Student: The target is a BON domain-containing protein from Planctomycetia: MTKSNIRPLLEEIESKARSLLSSSPISELRRLKIESADDGLCLLGSLSTWHHKQLAQELVRRLSPAPIPIRNLTSVRSEYER

The starting nanobody, numbered sequentially along its chain, is: QVQLVESGGGLVQAGGSLRLSCAASRSTFGPFSMGWYRQAPGKQRELVADILTPDIIVYADSVKGRFTIARDNAKNTAYLQMNSLKPEDTAVYYCNAILADPLGNRLWGQGTQVTVSS

The predicted pose of the binder on its target:
Amino acid sequence: MTKSNIRPLLEEIESKARSLLSSSPISELRRLKIESADDGLCLLGSLSTWHHKQLAQELVRRLSPAPIPIRNLTSVRSEYER
Amino acid sequence: QVQLVESGGGLVQAGGSLRLSCAASRSTFGPFSMGWYRQAPGKQRELVADILTPDIIVYADSVKGRFTIARDNAKNTAYLQMNSLKPEDTAVYYCNAILADPLGNRLWGQGTQVTVSS
């Protein structure tokens, strides 16, 4: 797999991911940021729970039928909600 | 408790069709996404189709052109029309939803068996 073959797919997935998160009824997800990497996407931002962290990654992963790397760099503010 | 109830599975010959339904019951927050996963014995659960938003619908490559997902928001029900079924489609099909509550709670149905005979 070459970076030139994946770039149009990444741009499409990135655009859909931004739209999905910014329009989410889940308010914490609306503030997350997506950044592109060489072969994948990075999720960035601050979340209150591990559930939100897992949910954000799962939603973005669902956007692509082919597996692309997703780096979940979000931080969780509250460890005690478990 | 909000639950998902699947129906419409069964035994069908290859080349046939089935239509699965998934209804969300007793929901204070309606589902914002609804979709279908499947799991064959000894394999990992895999995405089949998902309506993530009204404008974003995803299908697994193995089902594109054969399966169609649709949603009736008034009934909080998703449908999976499965055409041109193959023995490889044999699996337990699970409905999945993400609710529009503040946590975005995920729900799974109990599953419905689809068996495609040759």
């Amino acid at each position: 797999m070459t970076k030139s073959n994946i770039r149009p797919l990444l741009e499409e997935i990135e655009s859909k991911a931004r739209s999905l998160l910014s329009s989410s009824p889940i308010s914490e997800l609306r503030r997350l940021k997506i950044e592109s990497a060489d072969d994948g996407l990075c999720l960035l931002g601050s979340l209150s729970t591990w559930h939100h962290k897992q949910l954000a990654q799962e939603l973005v992963r669902r956007l692509s039928p082919a597996p692309i790397p997703i780096r979940n760099l979000t931080s969780v503010r509250s460890e005690y909600e478990r | 408790q909000v639950q998902l109830v699947e129906s419409g599975g069964g035994l069908v010959q290859a080349g046939g069709s089935l239509r699965l339904s998934c209804a969300a019951s007793r929901s204070t927050f309606g589902p914002f996404s609804m979709g279908w996963y499947r799991q064959a014995p000894g394999k990992q659960r895999e995405l089949v189709a998902d309506i993530l938003t009204p404008d974003i619908i995803v299908y697994a490559d193995s089902v594109k052109g054969r399966f169609t997902i649709a949603r009736d928001n008034a009934k909080n029900t998703a449908y999976l029309q499965m055409n041109s079924l193959k023995p490889e489609d044999t699996a337990v099909y699970y409905c999945n939803a993400i609710l529009a509550d503040p946590l975005g709670n995920r729900l799974w149905g109990q599953g419905t068996q689809v068996t495609v005979s040759s």

All structures and binding effects here come from computation rather than measurement. What does F32N/L99W do?

Tutor: Predicted binding is much weaker. The binder's Phe32, in CDR1, rests against target Pro25, Ile26 and Leu59, while Leu99 in CDR3 only grazes Ile26. The variant has no reliable placement. Small, polar asparagine probably suits that nonpolar patch poorly, though the bulky tryptophan could also be responsible.

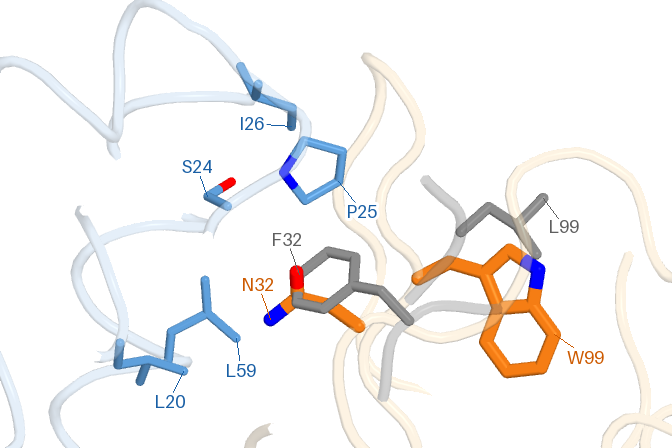
F32N/L99W near target Leu20, Ser24, Pro25, Ile26 and Leu59, with old side chains gray, new ones orange and target residues blue. Here and below, any dashes link polar atoms that lie close in one sampled model; the text follows the consensus of the predictions, so the two can differ.

Student: What about D50E?

Tutor: It is predicted to weaken binding sharply. Asp50 in CDR2 forms a salt bridge with target Arg62, and with glutamate there is no dependable binding arrangement. Since the charge is unchanged, the extra carbon may put it in the wrong place.

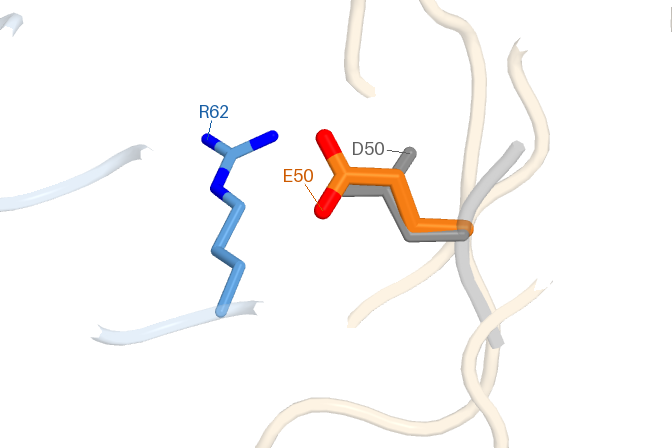
D50E overlaid on the earlier pose, with target Arg62.

Student: And F32W/D101N?

Tutor: Predicted binding is stronger, making this the working design. Trp32 keeps phenylalanine's contacts and adds target Leu20, Ser24 and Leu29. Position 101 in CDR3 only brushes Ile26 either way, while the binder's Leu103 gains a backbone hydrogen bond to target His52. The broader ring covering more nonpolar surface is a likely explanation, but the two changes are not separated.

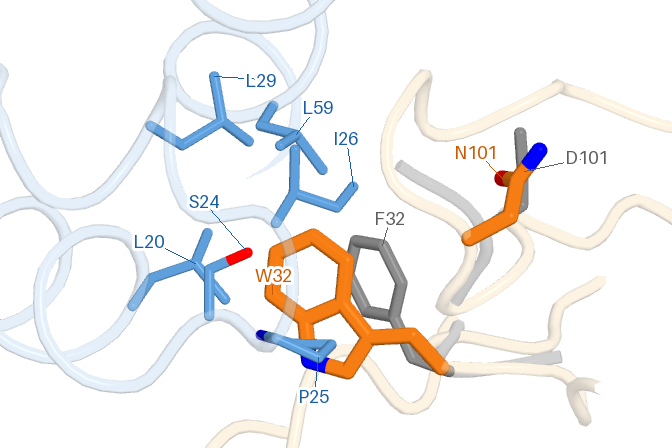
F32W/D101N with target Leu20, Ser24, Pro25, Ile26, Leu29 and Leu59.

Student: How does D50I compare with that design?

Tutor: The predicted effect is negative. Isoleucine cannot form the salt bridge with target Arg62. The binder sits differently, with Ile50 against target Pro65, which suggests that the charge pair helps set its orientation.

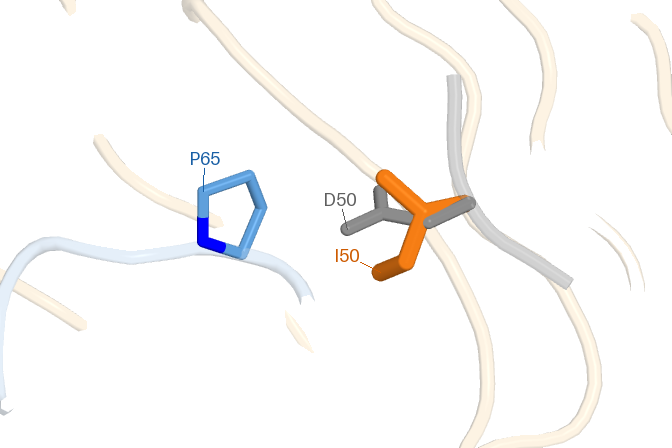
D50I with target Pro65, the old binder overlaid on the new pose.

Student: What happens with S33R?

Tutor: Predicted binding is far weaker. Ser33 in CDR1 lies at the edge of contact with target Arg62, and the variant finds no convincing fit. A long, positive side chain could crowd that arginine and repel it.

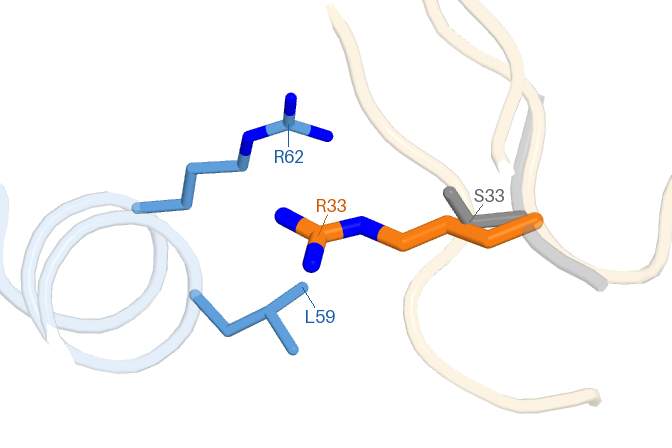
S33R overlaid on the earlier pose, with target Leu59 and Arg62.

Student: And S33G/D50G?

Tutor: The predicted effect is strongly negative, with no trustworthy placement. Both side chains beside target Arg62 disappear. Losing the salt bridge may be enough, although two glycines could also loosen the binder's backbone.

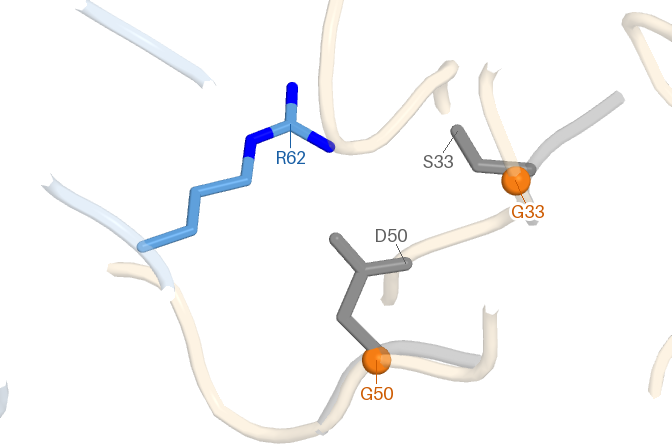
S33G/D50G overlaid on the earlier pose, with target Arg62.

Student: What does I56M/G104D do?

Tutor: It is predicted to weaken binding greatly. Ile56 in CDR2 lies against target Lys16, and Gly104 in CDR3 makes a backbone hydrogen bond to target His51. The variant's position is too uncertain to read contacts from. Aspartate may disturb a loop shape that glycine allows, or flexible methionine may pack less well.

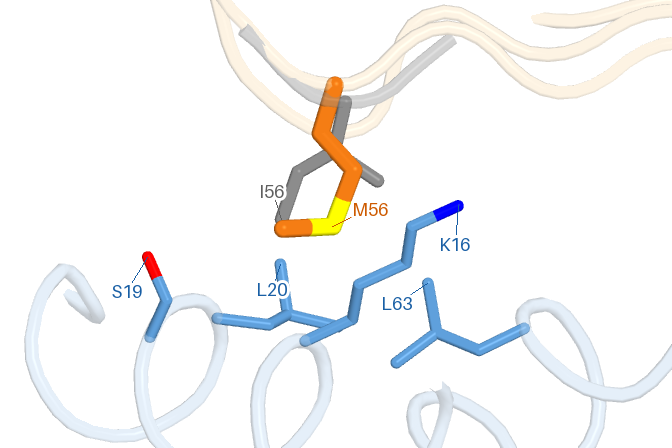
I56M with target Lys16, Ser19, Leu20 and Leu63.

Student: How about L52Y/V58Y?

Tutor: Predicted binding is weaker. In CDR2, Leu52 nestles against target Leu20, Arg62 and Leu63; Tyr52 keeps Leu20 and reaches Leu59 but loses the other two. Tyr58 leans on Arg62, which valine only grazed, and the binder's Ile56 picks up target Leu20. The rings seem to rearrange the packing without improving it, and either could be the cause.

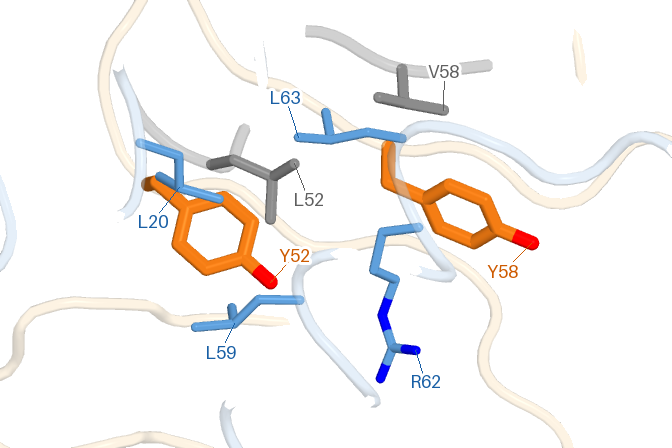
L52Y/V58Y with target Leu20, Leu59, Arg62 and Leu63.

Student: And S33H/L103D?

Tutor: Predicted binding becomes much weaker, and no reliable complex emerges. Leu103 in CDR3 rests on target His51, with backbone hydrogen bonds to His51 and His52. Short, charged aspartate may support that arrangement poorly, or the histidine replacing Ser33 may fit badly beside target Arg62.

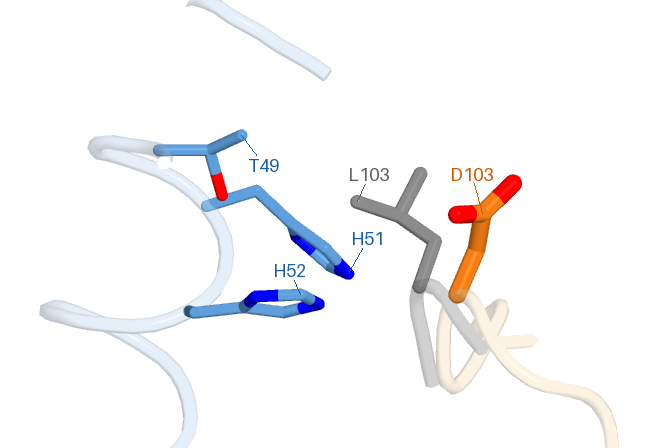
L103D with target Thr49, His51 and His52.

Student: What about S33I?

Tutor: This is predicted to strengthen binding, and it becomes the working design. Where serine only brushed target Arg62, Ile33 lightly touches Leu20 and Leu59 too, and the binder's Thr53 gains packing against Leu20. Such light contacts explain little, but a branched, nonpolar side chain may fill space beside the leucines without adding charge near Arg62.

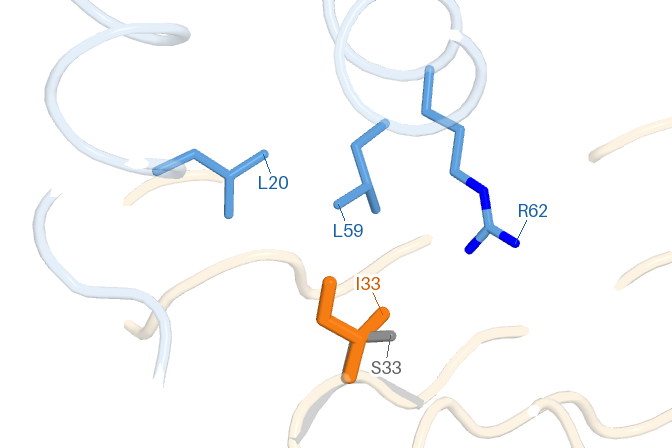
S33I with target Leu20, Leu59 and Arg62.

Student: What is the effect of D50M?

Tutor: The predicted effect is large and negative. Asp50's packing and salt bridge with target Arg62 are lost, and the binder shifts so that Met50 meets target Leu9 and Pro65. As with isoleucine, nonpolar contacts apparently cannot replace the charge pair.

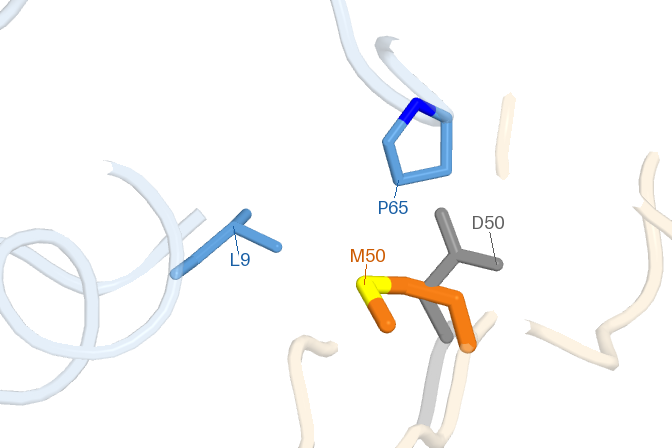
D50M with target Leu9 and Pro65, the old binder overlaid on the new pose.

Student: And L103R/R106S?

Tutor: The predicted effect is positive, so both changes enter the working design. Arg103 keeps leucine's packing and backbone hydrogen bond with target His51, adds another hydrogen bond to it, and has a backbone bond to His52. Its long stem and polar tip can serve both purposes.

Also in CDR3, Ser106 makes no lasting contact. It gives up Arg106's salt bridge with target Glu58, but removes a positive charge near target Arg62. The binder's Val58 also settles against target Leu63 and Pro65. The gain could come from either change or both.

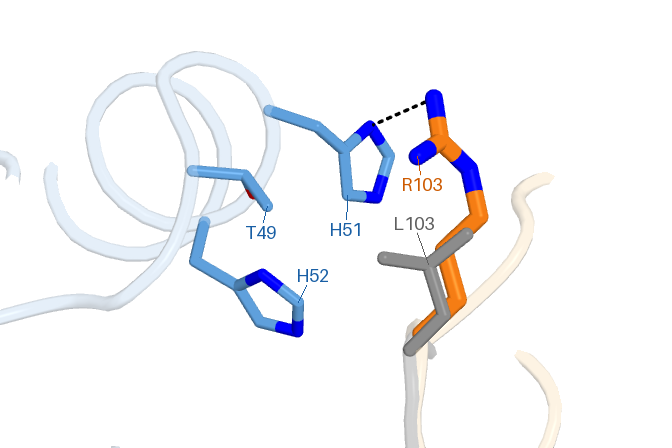
L103R with target Thr49, His51 and His52.

Student: What does N96G/R103P do?

Tutor: Predicted binding is far weaker. Gly96 loses the hydrogen bond that Asn96, in CDR3, makes to target Arg62. Pro103 touches target Ile26 instead of the histidines, and the binder also loses Pro102's backbone bond to His52 and Val58's contact with Pro65. Proline restricts the backbone and cannot donate a hydrogen bond, so it may reshape the loop, but the loss at 96 could matter too.

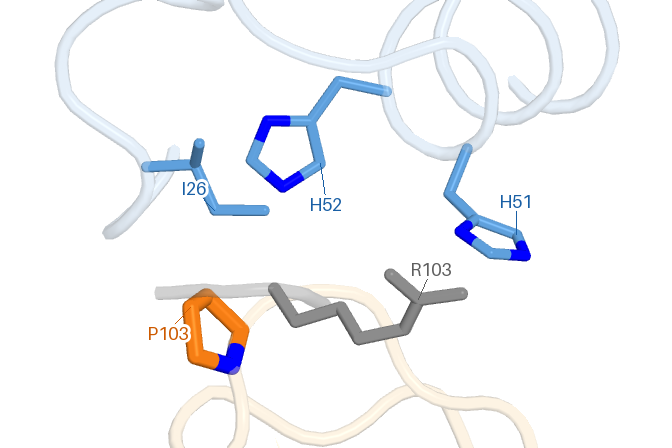
R103P with target Ile26, His51 and His52.

Student: How about W32Y/R103Q?

Tutor: It is predicted to weaken binding. Tyr32 adds a hydrogen bond to target Ser24 and still packs there and on Pro25, Ile26 and Leu59, but loses Leu20 and Leu29. Gln103 keeps only the backbone bond to target His51. Both smaller side chains cover less of the target, which the new bond apparently does not offset.

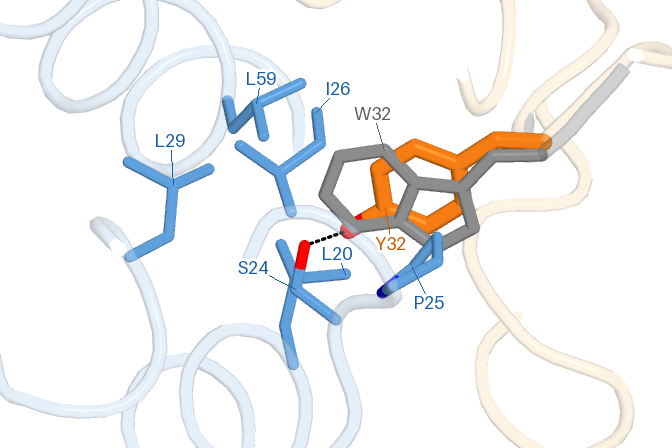
W32Y with target Leu20, Ser24, Pro25, Ile26, Leu29 and Leu59.

Student: And I33R/N101D?

Tutor: The predicted effect is strongly negative, with no dependable placement. Ile33 lightly touches target Leu20, Leu59 and Arg62, while Asn101 only skims Ile26. Arginine at 33 is the likelier cause, since it had a similar effect alone, though restoring Asp101 may contribute.

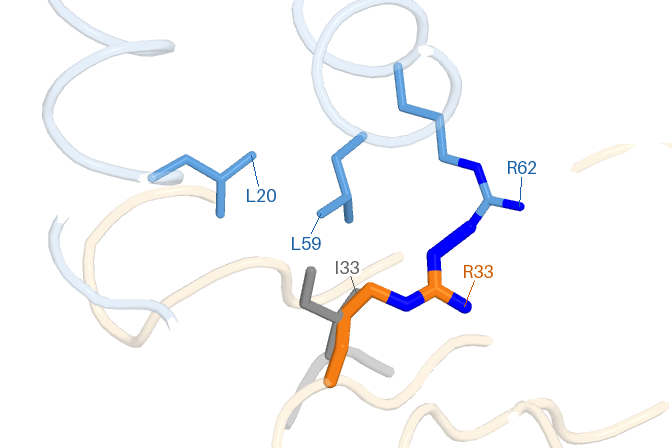
I33R with target Leu20, Leu59 and Arg62.

Student: What happens with T53W/A100I?

Tutor: Predicted binding is much weaker. Thr53 in CDR2 sits against target Leu20, whereas Trp53 only grazes Leu20 and Ser23. Ile100 in CDR3 keeps alanine's contact with target Pro25. Elsewhere, the binder's Trp32 loses target Ile26 and its Leu52 loses Arg62, suggesting that added bulk at one or both positions pushes neighbors out of place.

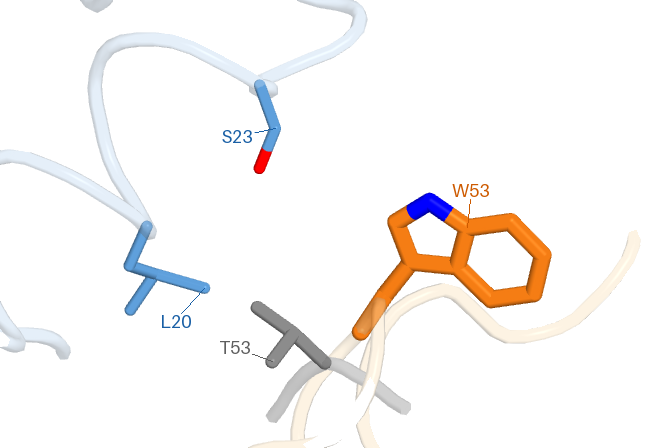
T53W with target Leu20 and Ser23.

Student: Which design is best overall?

Tutor: The one carrying F32W/S33I/D101N/L103R/R106S. Its predicted binding is much stronger than the starting nanobody's, and its interface is modelled with confidence: QVQLVESGGGLVQAGGSLRLSCAASRSTFGPWIMGWYRQAPGKQRELVADILTPDIIVYADSVKGRFTIARDNAKNTAYLQMNSLKPEDTAVYYCNAILANPRGNSLWGQGTQVTVSS

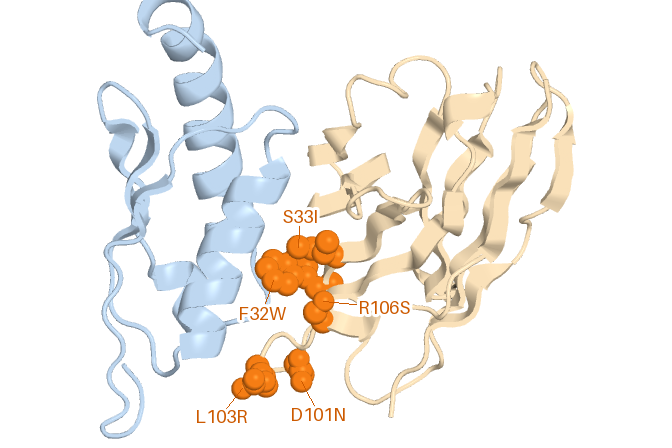
The final complex, with the target pale blue, the binder pale orange and side chains that differ from the start as orange spheres.

Student: So what does this target want from a binder?

Tutor: The predictions favor a precise polar setting for target Arg62: a salt bridge from the binder's Asp50, with hydrogen bonds from Asn96 and framework Tyr37. Even glutamate is a poor substitute for that aspartate.

They also favor broad nonpolar coverage. The binder's Trp32 spans target Leu20, Ser24, Pro25, Ile26, Leu29 and Leu59, with Ile33 alongside. Its moderately sized CDR2 residues, Leu52, Thr53, Ile56 and Val58, cover the stretch around target Leu20 and Leu63. In CDR3, Ile98 meets target Leu55 and Ala100 meets Pro25, while the backbone of Pro102, Arg103 and Gly104 bonds to target His51 and His52. A long side chain at 103 that can both pack and hydrogen-bond appears to suit this spot.

The clearest things to avoid are replacing Asp50 and putting arginine at 33. On the less certain evidence of paired changes, the predictions also disfavor smaller residues at 32, large rings at 52, 53 or 58, glycine at 96, and proline or aspartate where CDR3 meets the target's histidines.